# A nanobody on the helix and strand of a DUF503 protein

The surface covered by this nanobody ran from the end of a helix, through a short loop and onto a strand, mixing charged side chains with small or hydrophobic ones. It belonged to a DUF503 domain-containing protein from Actinomycetota.

Target sequence: MTRQAVAAVGCPVVAESRRGWRRHPASPRRGQRAYSPAPESTNDRRERFNGDVATGFIGIYSFELLFPESHSLKEKRMHLRSVKAQLTRRVACSIAEVDHHEVWQRTRLTLACVTREAGEAHRLLDEAERWLAGQDFDLIAHERDLVTLDD

Starting nanobody: QVQLQESGGGLVQPGGSLRLSCAASGFTISHGSMGWFRQAPGKEREFVAASLGAAGITNYADSVKGRFTISTDNAKNTVYLQMNSLNSGDTAVYYCAASERIRRYMTKPSDYDYWGQGTQVTVSS

Modelled complex:
């Protein structure tokens, strides 16, 4: 039984899937062919049901920002709102503050984006990093990952 | 502990090429900033090139643009400096540097927290 549709991003809904998230190899070969969807055939129902269905990729980027000029949580939240709006617009991601909520000059954000191909996820994460690295605040403690569902 | 080990320096004729390597341990090079600096006798340490994060962002000093290329191999956790068209003004000790911070520019020695021991590059006149 195939449960591709229940493998929702960030949520292990069920399926027959006891499938967990797993890391994509850290150095994709640019040969995104391994993850390109196969063409479908109207007469080949078994290919569609037997796990030939691509399940996409989740690009994950977690990082901390330092705002040395912030002198209150209110000032940090203004910076944070701007950063979240910019990243959401540029890379079409979901993003949340996940730590340092009570610290005036520091935040930890995690964003996730869902893509059809691994190369696309890398490009979106690169765009996020490029925008962050061009700003006057510090980007530190950052981690990137690319995850897929196990078949 | 973070350790940076440069290699690849040596004697080269004008117009020649060298490739420097900096192997990092205790520090993942794509998680921060990697820089190359150089210091000639009697001069201050000067910026040469930087690689910022994982997104392919690079900066170069004007004196080396077009002749030097910084690159990374994340699987080997190593940063490289390809130096072409060398001239006597390139003679210096070259230092690899690292920082956990990624910020616009990263061109000053004070931006970096970790330093290698340096490798000598000599362009014979």
């Amino acid at each position: 039984m195939t449960r591709q549709a229940v493998a929702a991003v960030g949520c292990p809904v069920v399926a027959e899937s006891r499938r967990g998230w797993r890391r994509h190899p850290a150095s994709p070969r640019r040969g995104q062919r391994a993850y390109s969807p196969a063409p479908e055939s109207t007469n080949d129902r078994r290919e569609r049901f037997n796990g030939d269905v691509a399940t996409g990729f989740i690009g994950i980027y977690s990082f901390e920002l330092l705002f040395p000029e912030s002198h209150s949580l209110k000032e940090k939240r203004m910076h944070l709102r701007s950063v979240k709006a910019q990243l959401t617009r540029r890379v079409a991601c979901s993003i949340a503050e996940v730590d340092h909520h009570e610290v005036w000059q520091r935040t930890r954000l995690t964003l996730a984006c869902v893509t059809r191909e691994a190369g696309e996820a890398h490009r979106l994460l690169d765009e996020a990093e490029r925008w962050l690295a061009g700003q006057d605040f510090d980007l530190i403690a950052h981690e990137r990952d690319l995850v897929t569902l196990d078949d | 502990q973070v350790q940076l080990q440069e290699s690849g320096g040596g004697l080269v004729q004008p117009g020649g090429s060298l490739r420097l390597s900096c192997a990092a341990s205790g520090f993942t090079i794509s998680h921060g900033s990697m820089g190359w600096f150089r210091q000639a006798p009697g001069k201050e340490r000067e910026f040469v090139a930087a690689s910022l994060g994982a997104a392919g962002i690079t900066n170069y000093a004007d004196s080396v643009k077009g002749r030097f290329t910084i690159s990374t191999d994340n699987a080997k956790n190593t940063v490289y400096l390809q130096m072409n068209s060398l001239n006597s003004g390139d003679t210096a000790v070259y230092y690899c540097a690292a920082s956990e911070r990624i910020r616009r520019y990263m061109t000053k020695p004070s931006d970096y927290d970790y330093w290698g021991q340096g490798t000598q590059v000599t362009v014979s006149s």

All structures and outcomes here were computed, with each design judged at its modelled interface, and none was measured. Numbering is sequential along each chain and follows no antibody scheme.

At the start, the binder's CDR2 lay against target helix residues D126, E129 and R130. CDR3 reached from target A133 across D136 to the strand at D138, L139 and I140, while CDR1 met target H142. Every swap was made in the binder, and each round was compared with the template, the best design so far.

## The three loops across the site

Round 1 made H31->L/I57->K/T107->S. H31 had a backbone hydrogen bond with target H142, I57 rested on target R130, and T107 had no lasting contact. Predicted affinity rose, and this became the template. L31 kept the backbone bond, K57 lay against target A133 and G134, and S107 stayed clear of the target. No single swap could be credited.

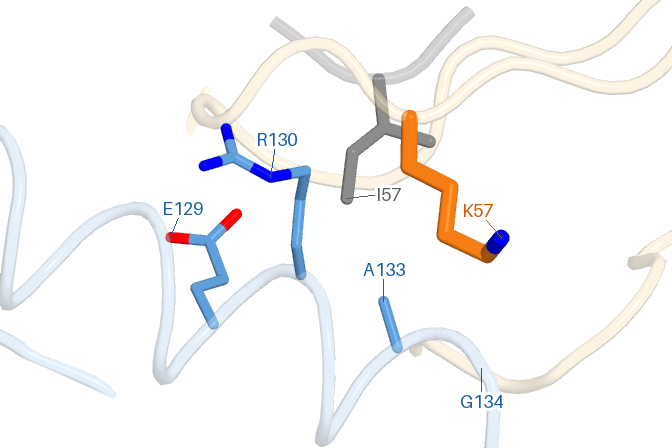
I57->K near target E129, R130, A133 and G134, with the old side chain gray, the new one orange and target residues blue. Only one of the repeated predictions is pictured each time, with dashes for its possible hydrogen bonds; a bond that most other predictions lack is treated as absent in the text.

Round 2 tried L31->G/R101->S, replacing the residue bonded to target H142 and an arginine lying on target D138 and I140. The calculation strongly disfavored the pair and could not place the binder reliably. Serine was probably too short to cover the strand, and glycine may have loosened CDR1, but either could have been responsible.

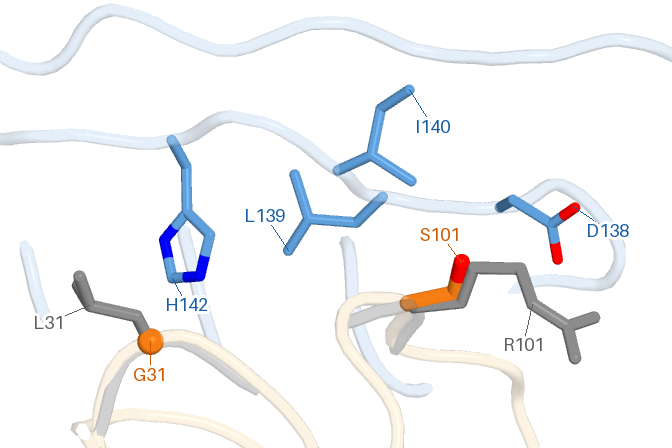
R101->S and L31->G laid onto the earlier pose, beside target D138, L139, I140 and H142.

## The helix face and the strand aspartate

In round 3, A55->D/R103->K altered both regions. A55 had nestled against target D126, E129 and R130, with backbone hydrogen bonds to the latter two, and R103 had formed a salt bridge with target D138. The predicted effect was strongly negative, and no dependable pose emerged. Aspartate would have brought negative charge close to an acidic patch, while lysine may have been a poor substitute for arginine's broad, branched tip.

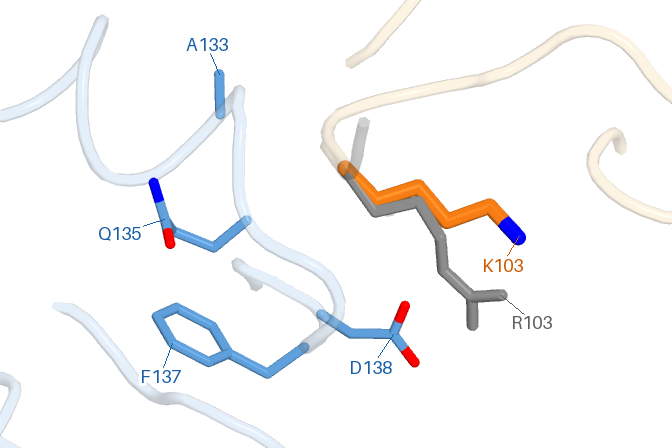
R103->K laid onto the earlier pose, near target A133, Q135, F137 and D138.

Round 4 changed the same helix-facing alanine alone, as A55->S. The swap was predicted to be tolerated, with no real gain, so the template stood. Serine touched the same helix residues and kept the backbone bond to target R130, though not the one to E129. A small, neutral side chain apparently still fitted.

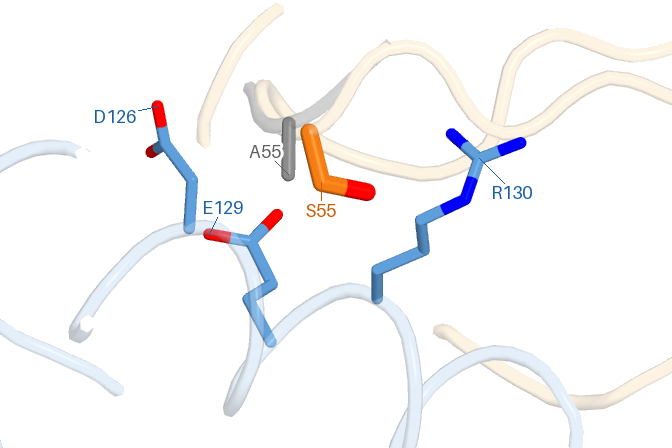
A55->S against target D126, E129 and R130.

Round 5 combined L31->Y/G32->R/R103->I. L31 had bonded to target H142, G32 had grazed it, and R103 had paired with target D138. Predicted affinity fell steeply, leaving the binding arrangement uncertain. Isoleucine could not have formed the salt bridge, and two bulky residues may also have crowded CDR1.

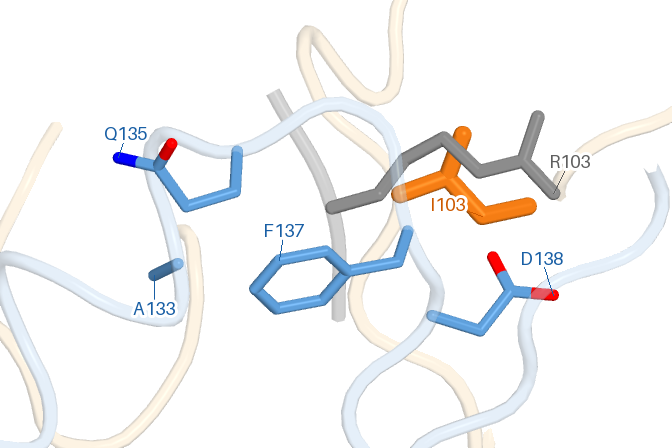
R103->I laid onto the earlier pose, near target A133, Q135, F137 and D138.

Round 6 introduced A55->P, where alanine had lain against target D126, E129 and R130. This was predicted to be severely damaging, with no trustworthy pose. Proline removes the backbone NH and restricts the chain's angles. Since serine had given up the E129 bond harmlessly, distortion of the loop seemed a likelier cause than that bond alone.

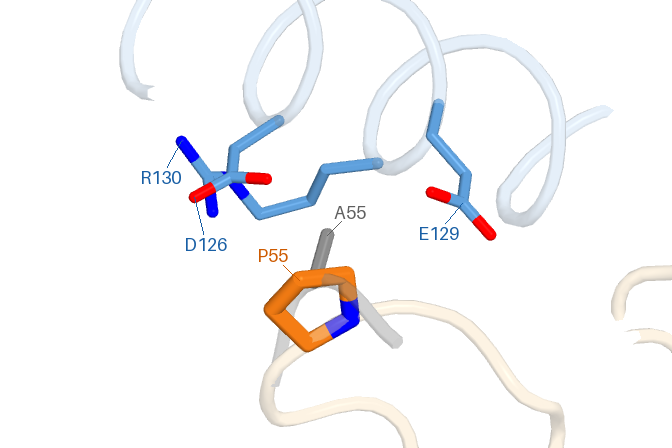
A55->P beside target D126, E129 and R130.

## Around target E129, A133 and L139

Round 7 made L52->E/G53->S/R103->H. L52 had brushed target E129 and A133, G53 had just reached E129, and R103 had bridged to target D138. The calculation weighed heavily against the variant and settled on no clear placement. Glutamate near E129 may have been repelled, and histidine, shorter than arginine and mostly neutral, was unlikely to sustain the salt bridge.

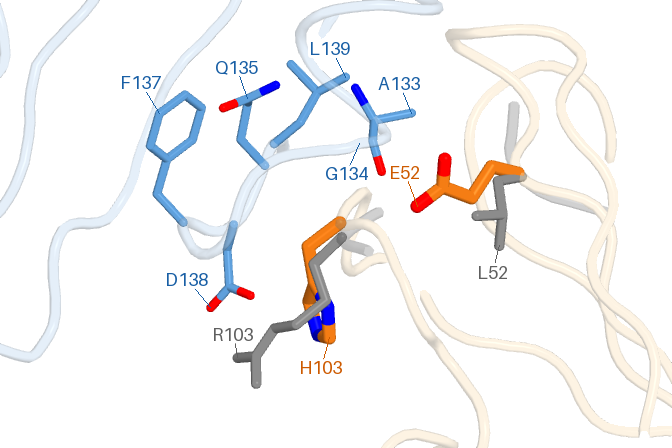
R103->H and L52->E laid onto the earlier pose, near target A133, G134, Q135, F137, D138 and L139.

Round 8 tested L52->I/A54->G/I102->W. L52 had touched the helix lightly, and A54 had a backbone bond with target E129. I102 had sat against target A133, L139 and H142, its main chain hydrogen-bonded to that of L139. Predicted affinity dropped sharply, and the pose was unresolved. Tryptophan may have been too large for the space between helix and strand, though the CDR2 swaps could also have contributed.

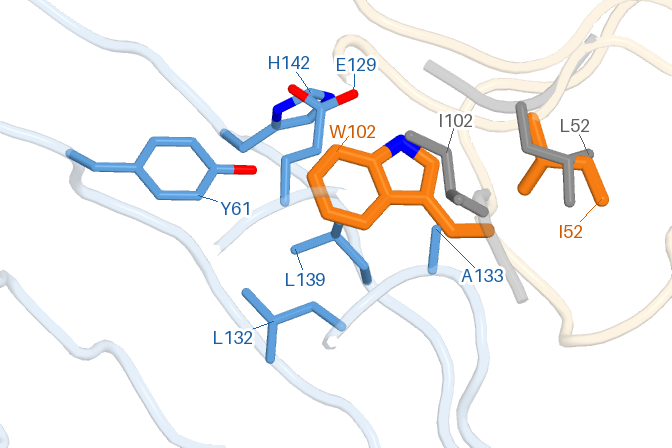
I102->W and L52->I laid onto the earlier pose, among target Y61, E129, L132, A133, L139 and H142.

Round 9 brought L31->E/L52->I/I102->L, changing the bonding partner of target H142, the light helix contact and the residue seated on target A133 and L139. The predicted effect was again very negative, without a credible pose. Leucine matches isoleucine in size but branches farther from the backbone, so shape may have mattered. The new charge at 31 and L52->I, shared with the previous round, remained other possible causes.

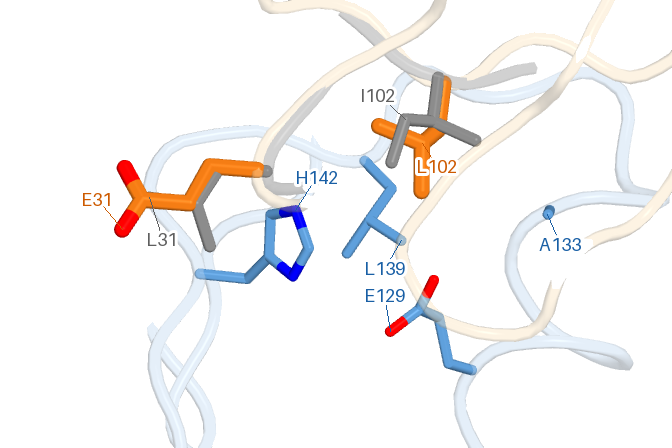
I102->L and L31->E laid onto the earlier pose, near target E129, A133, L139 and H142.

## The end of the helix and the loop beyond

Round 10 made K57->A, shortening a side chain that had lain on target A133 and G134. It was predicted to be advantageous and became the template. Alanine only skimmed target R130 and A133, but binder R103 gained contacts with target D136 and F137. Removing a long, positive side chain near R130 may have let CDR3 settle more closely. This also suggested that round 1 had not depended on lysine being a good fit.

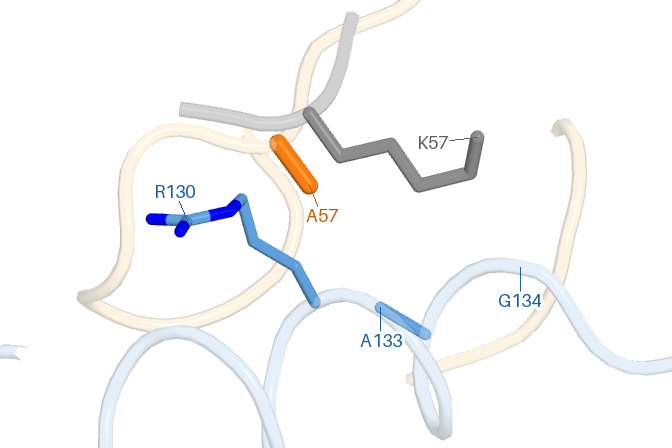
K57->A beside target R130, A133 and G134.

Round 11 tried R104->S. The arginine had main-chain bonds with target A133 and Q135, lay along G134 and Q135, and formed a salt bridge with D136. Predicted affinity fell a long way. Serine retained the main-chain bonds and the G134 contact, and added hydrogen bonds to D136 and the Q135 backbone. However, the salt bridge and the packing against Q135 disappeared, as did binder R103's contact with D136. A short polar group evidently could not replace a long, positive one.

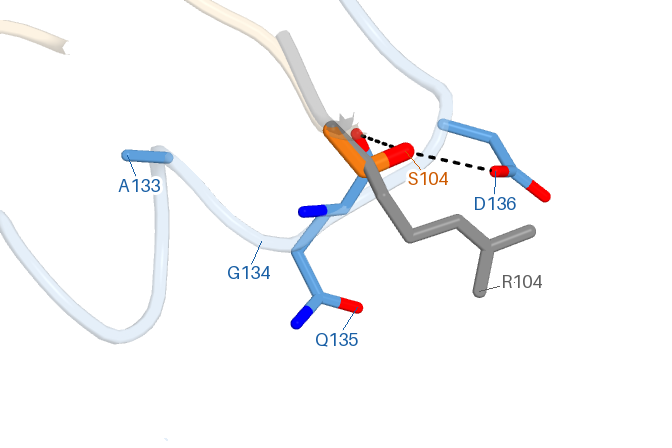
R104->S beside target A133, G134, Q135 and D136.

## Target H142 and the neighboring contacts

Round 12 isolated L31->Y, at the position whose backbone bonded to target H142. The calculation disfavored it, though less severely than the combination in round 5. Tyrosine kept the same bond, so the contacts did not explain the loss.

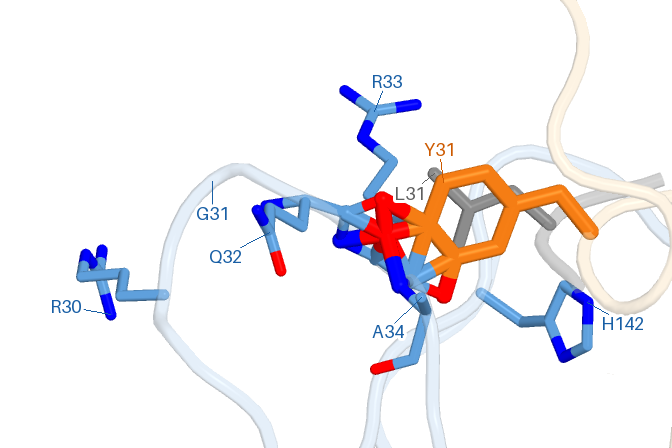
L31->Y with target residues R30, G31, Q32, R33, A34 and H142.

Round 13 made S30->N/L31->M/R104->K. The first two had backbone bonds with target H142, while R104 had followed the target loop and paired with D136. Predicted affinity was essentially unchanged, and the template was retained. N30 kept its bond, and M31 leaned on H142 instead of bonding to it. K104 preserved the main-chain bonds and the contacts with G134 and Q135 but lost the salt bridge, and binder R103 left D136 and F137. Set beside serine, lysine suggested that length and positive charge mattered more than the bridge itself, although the CDR1 swaps might have offset a loss.

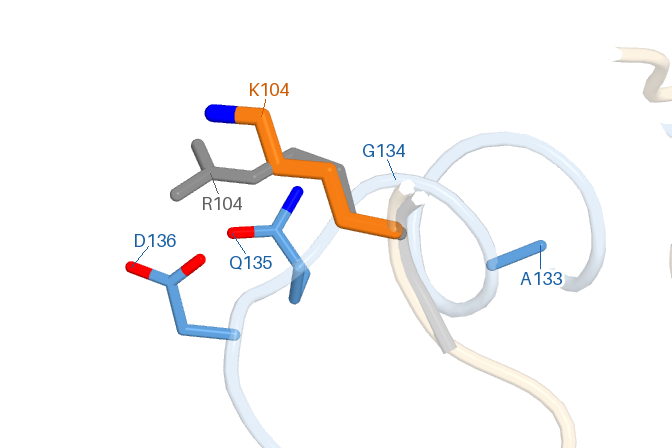
R104->K near target A133, G134, Q135 and D136, with the old binder laid onto the new pose.

Round 14 paired I29->L/A54->F. I29 had no persistent target contact, and A54 had a backbone bond with target E129. The pair was predicted to be highly damaging, and the binder's position became uncertain. A phenyl ring may have crowded a backbone so close to the helix, or leucine may have reshaped CDR1 from within.

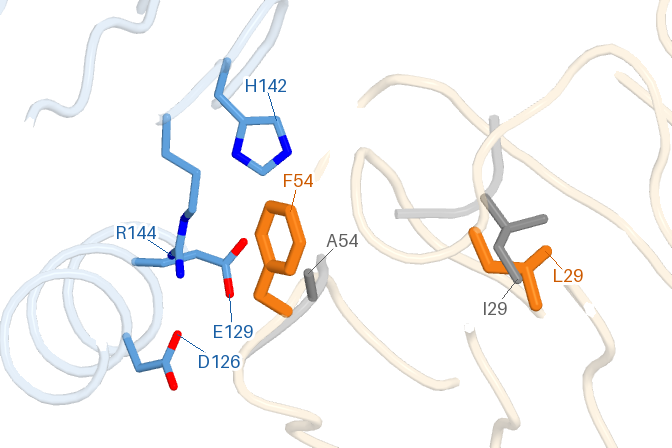
A54->F and I29->L near target D126, E129, H142 and R144.

## The strand and the two sides of the site

Round 15 made L31->V/R101->I. L31 had bonded to target H142, and R101 had rested on target D138 and I140. The calculation favored the pair, which was carried forward as the template. Both new residues kept those contacts, while binder R103 lost touch with target F137. Isoleucine plausibly offered a better hydrophobic match to I140, and both side chains are beta-branched, which suits an extended backbone. Their separate contributions were unknown.

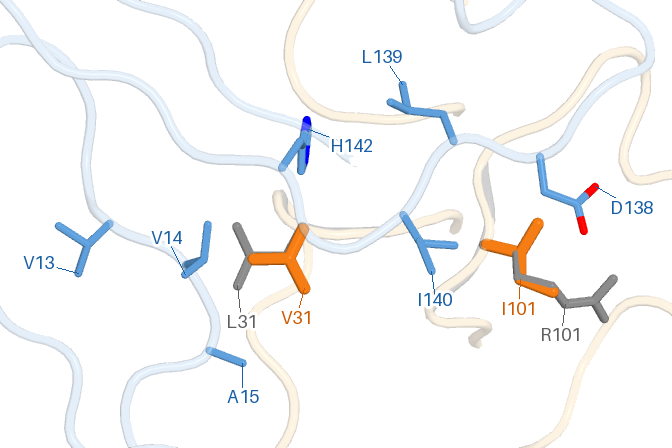
R101->I and L31->V near target V13, V14, A15, D138, L139, I140 and H142, with the old binder laid onto the new pose.

Round 16 tested V31->L/A57->K. V31 had its backbone bond with target H142, and A57 had lightly touched target R130 and A133. The predicted effect was strongly negative. L31 now pressed on H142 without the bond, and K57 lay on A133. Lysine's bulk and charge were a plausible cause, given round 10, but the lost bond could also have mattered.

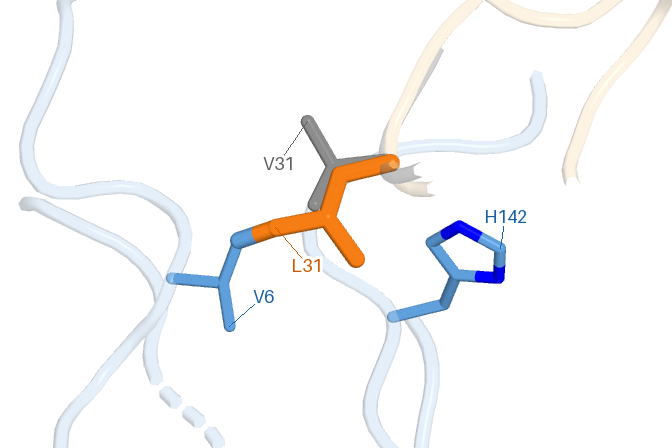
V31->L near target V6 and H142, with the old binder laid onto the new pose.

Round 17 trimmed adjacent residues with I101->V/I102->V. I101 had covered target D138 and I140, while I102 had contacted target A133, L139 and H142. Predicted affinity declined steeply. The binder shifted, V102 no longer reached H142, and binder S30 lost its bond to that histidine. The other contacts of both positions survived, including the main-chain bond with L139. The smaller side chains probably left the surface underfilled.

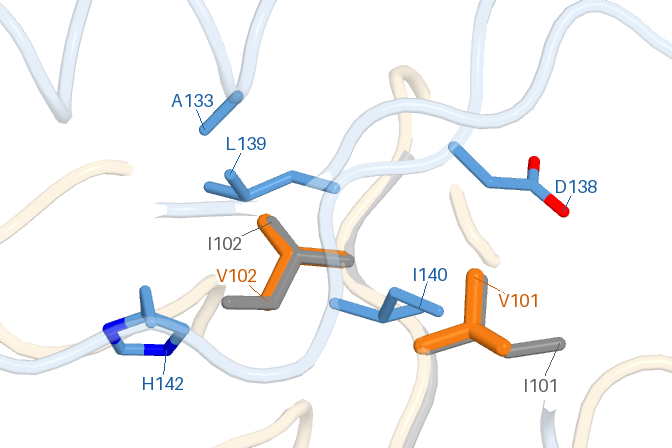
I102->V and I101->V near target A133, D138, L139, I140 and H142, with the old binder laid onto the new pose.

Round 18 made A57->K alone, replacing the slight contact with target R130 and A133. The calculation strongly disfavored it. Lysine lay across target R130, A133 and G134, and the pose moved. Binder A55 gained packing on R130 and R103 on D138, but S30 lost its H142 bond and R103 its D136 contact. The added bulk seemed to displace the binder at a cost elsewhere, and this swap was large enough in effect to account for round 16.

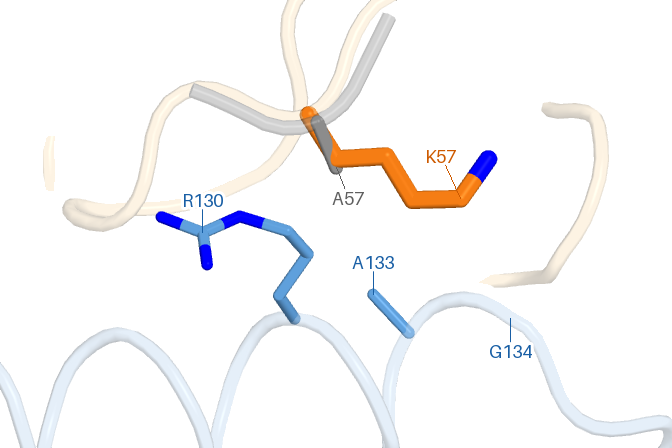
A57->K beside target R130, A133 and G134.

## The assembled interface

The best design was the template from round 15, which differed from the start by H31->V/I57->A/R101->I/T107->S. Its predicted affinity was far higher, and its interface was modelled with confidence.

Final nanobody: QVQLQESGGGLVQPGGSLRLSCAASGFTISVGSMGWFRQAPGKEREFVAASLGAAGATNYADSVKGRFTISTDNAKNTVYLQMNSLNSGDTAVYYCAASEIIRRYMSKPSDYDYWGQGTQVTVSS

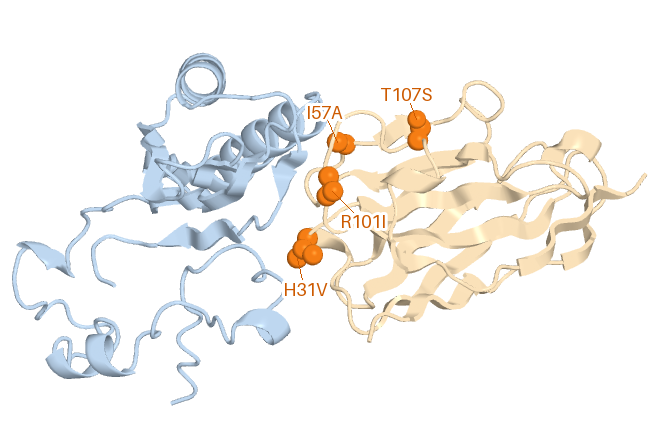
The final complex, with the target pale blue, the binder pale orange and the side chains that differ from the start as orange spheres.

In the predictions, CDR3 carried much of the interface. They favored isoleucine at binder 101 over target I140 and at 102 against A133, L139 and H142, with main-chain bonding to L139. Shortening both was disfavored. Arginine at 103 paired with target D138, and every variant replacing it fared badly, though it was never changed alone. Position 104 suited a long, positive side chain along the target loop, with arginine reaching D136, lysine tolerated in combination and serine strongly disfavored.

Against the helix, the predictions favored small, neutral binder residues: alanine at 54, alanine or serine at 55, and alanine at 57. They argued against proline at 55, against lysine at 57 and, less certainly, against acidic or bulky groups near target D126 and E129. At target H142, they favored backbone bonds from binder positions 30 and 31, with a modest aliphatic residue such as valine at 31 rather than tyrosine.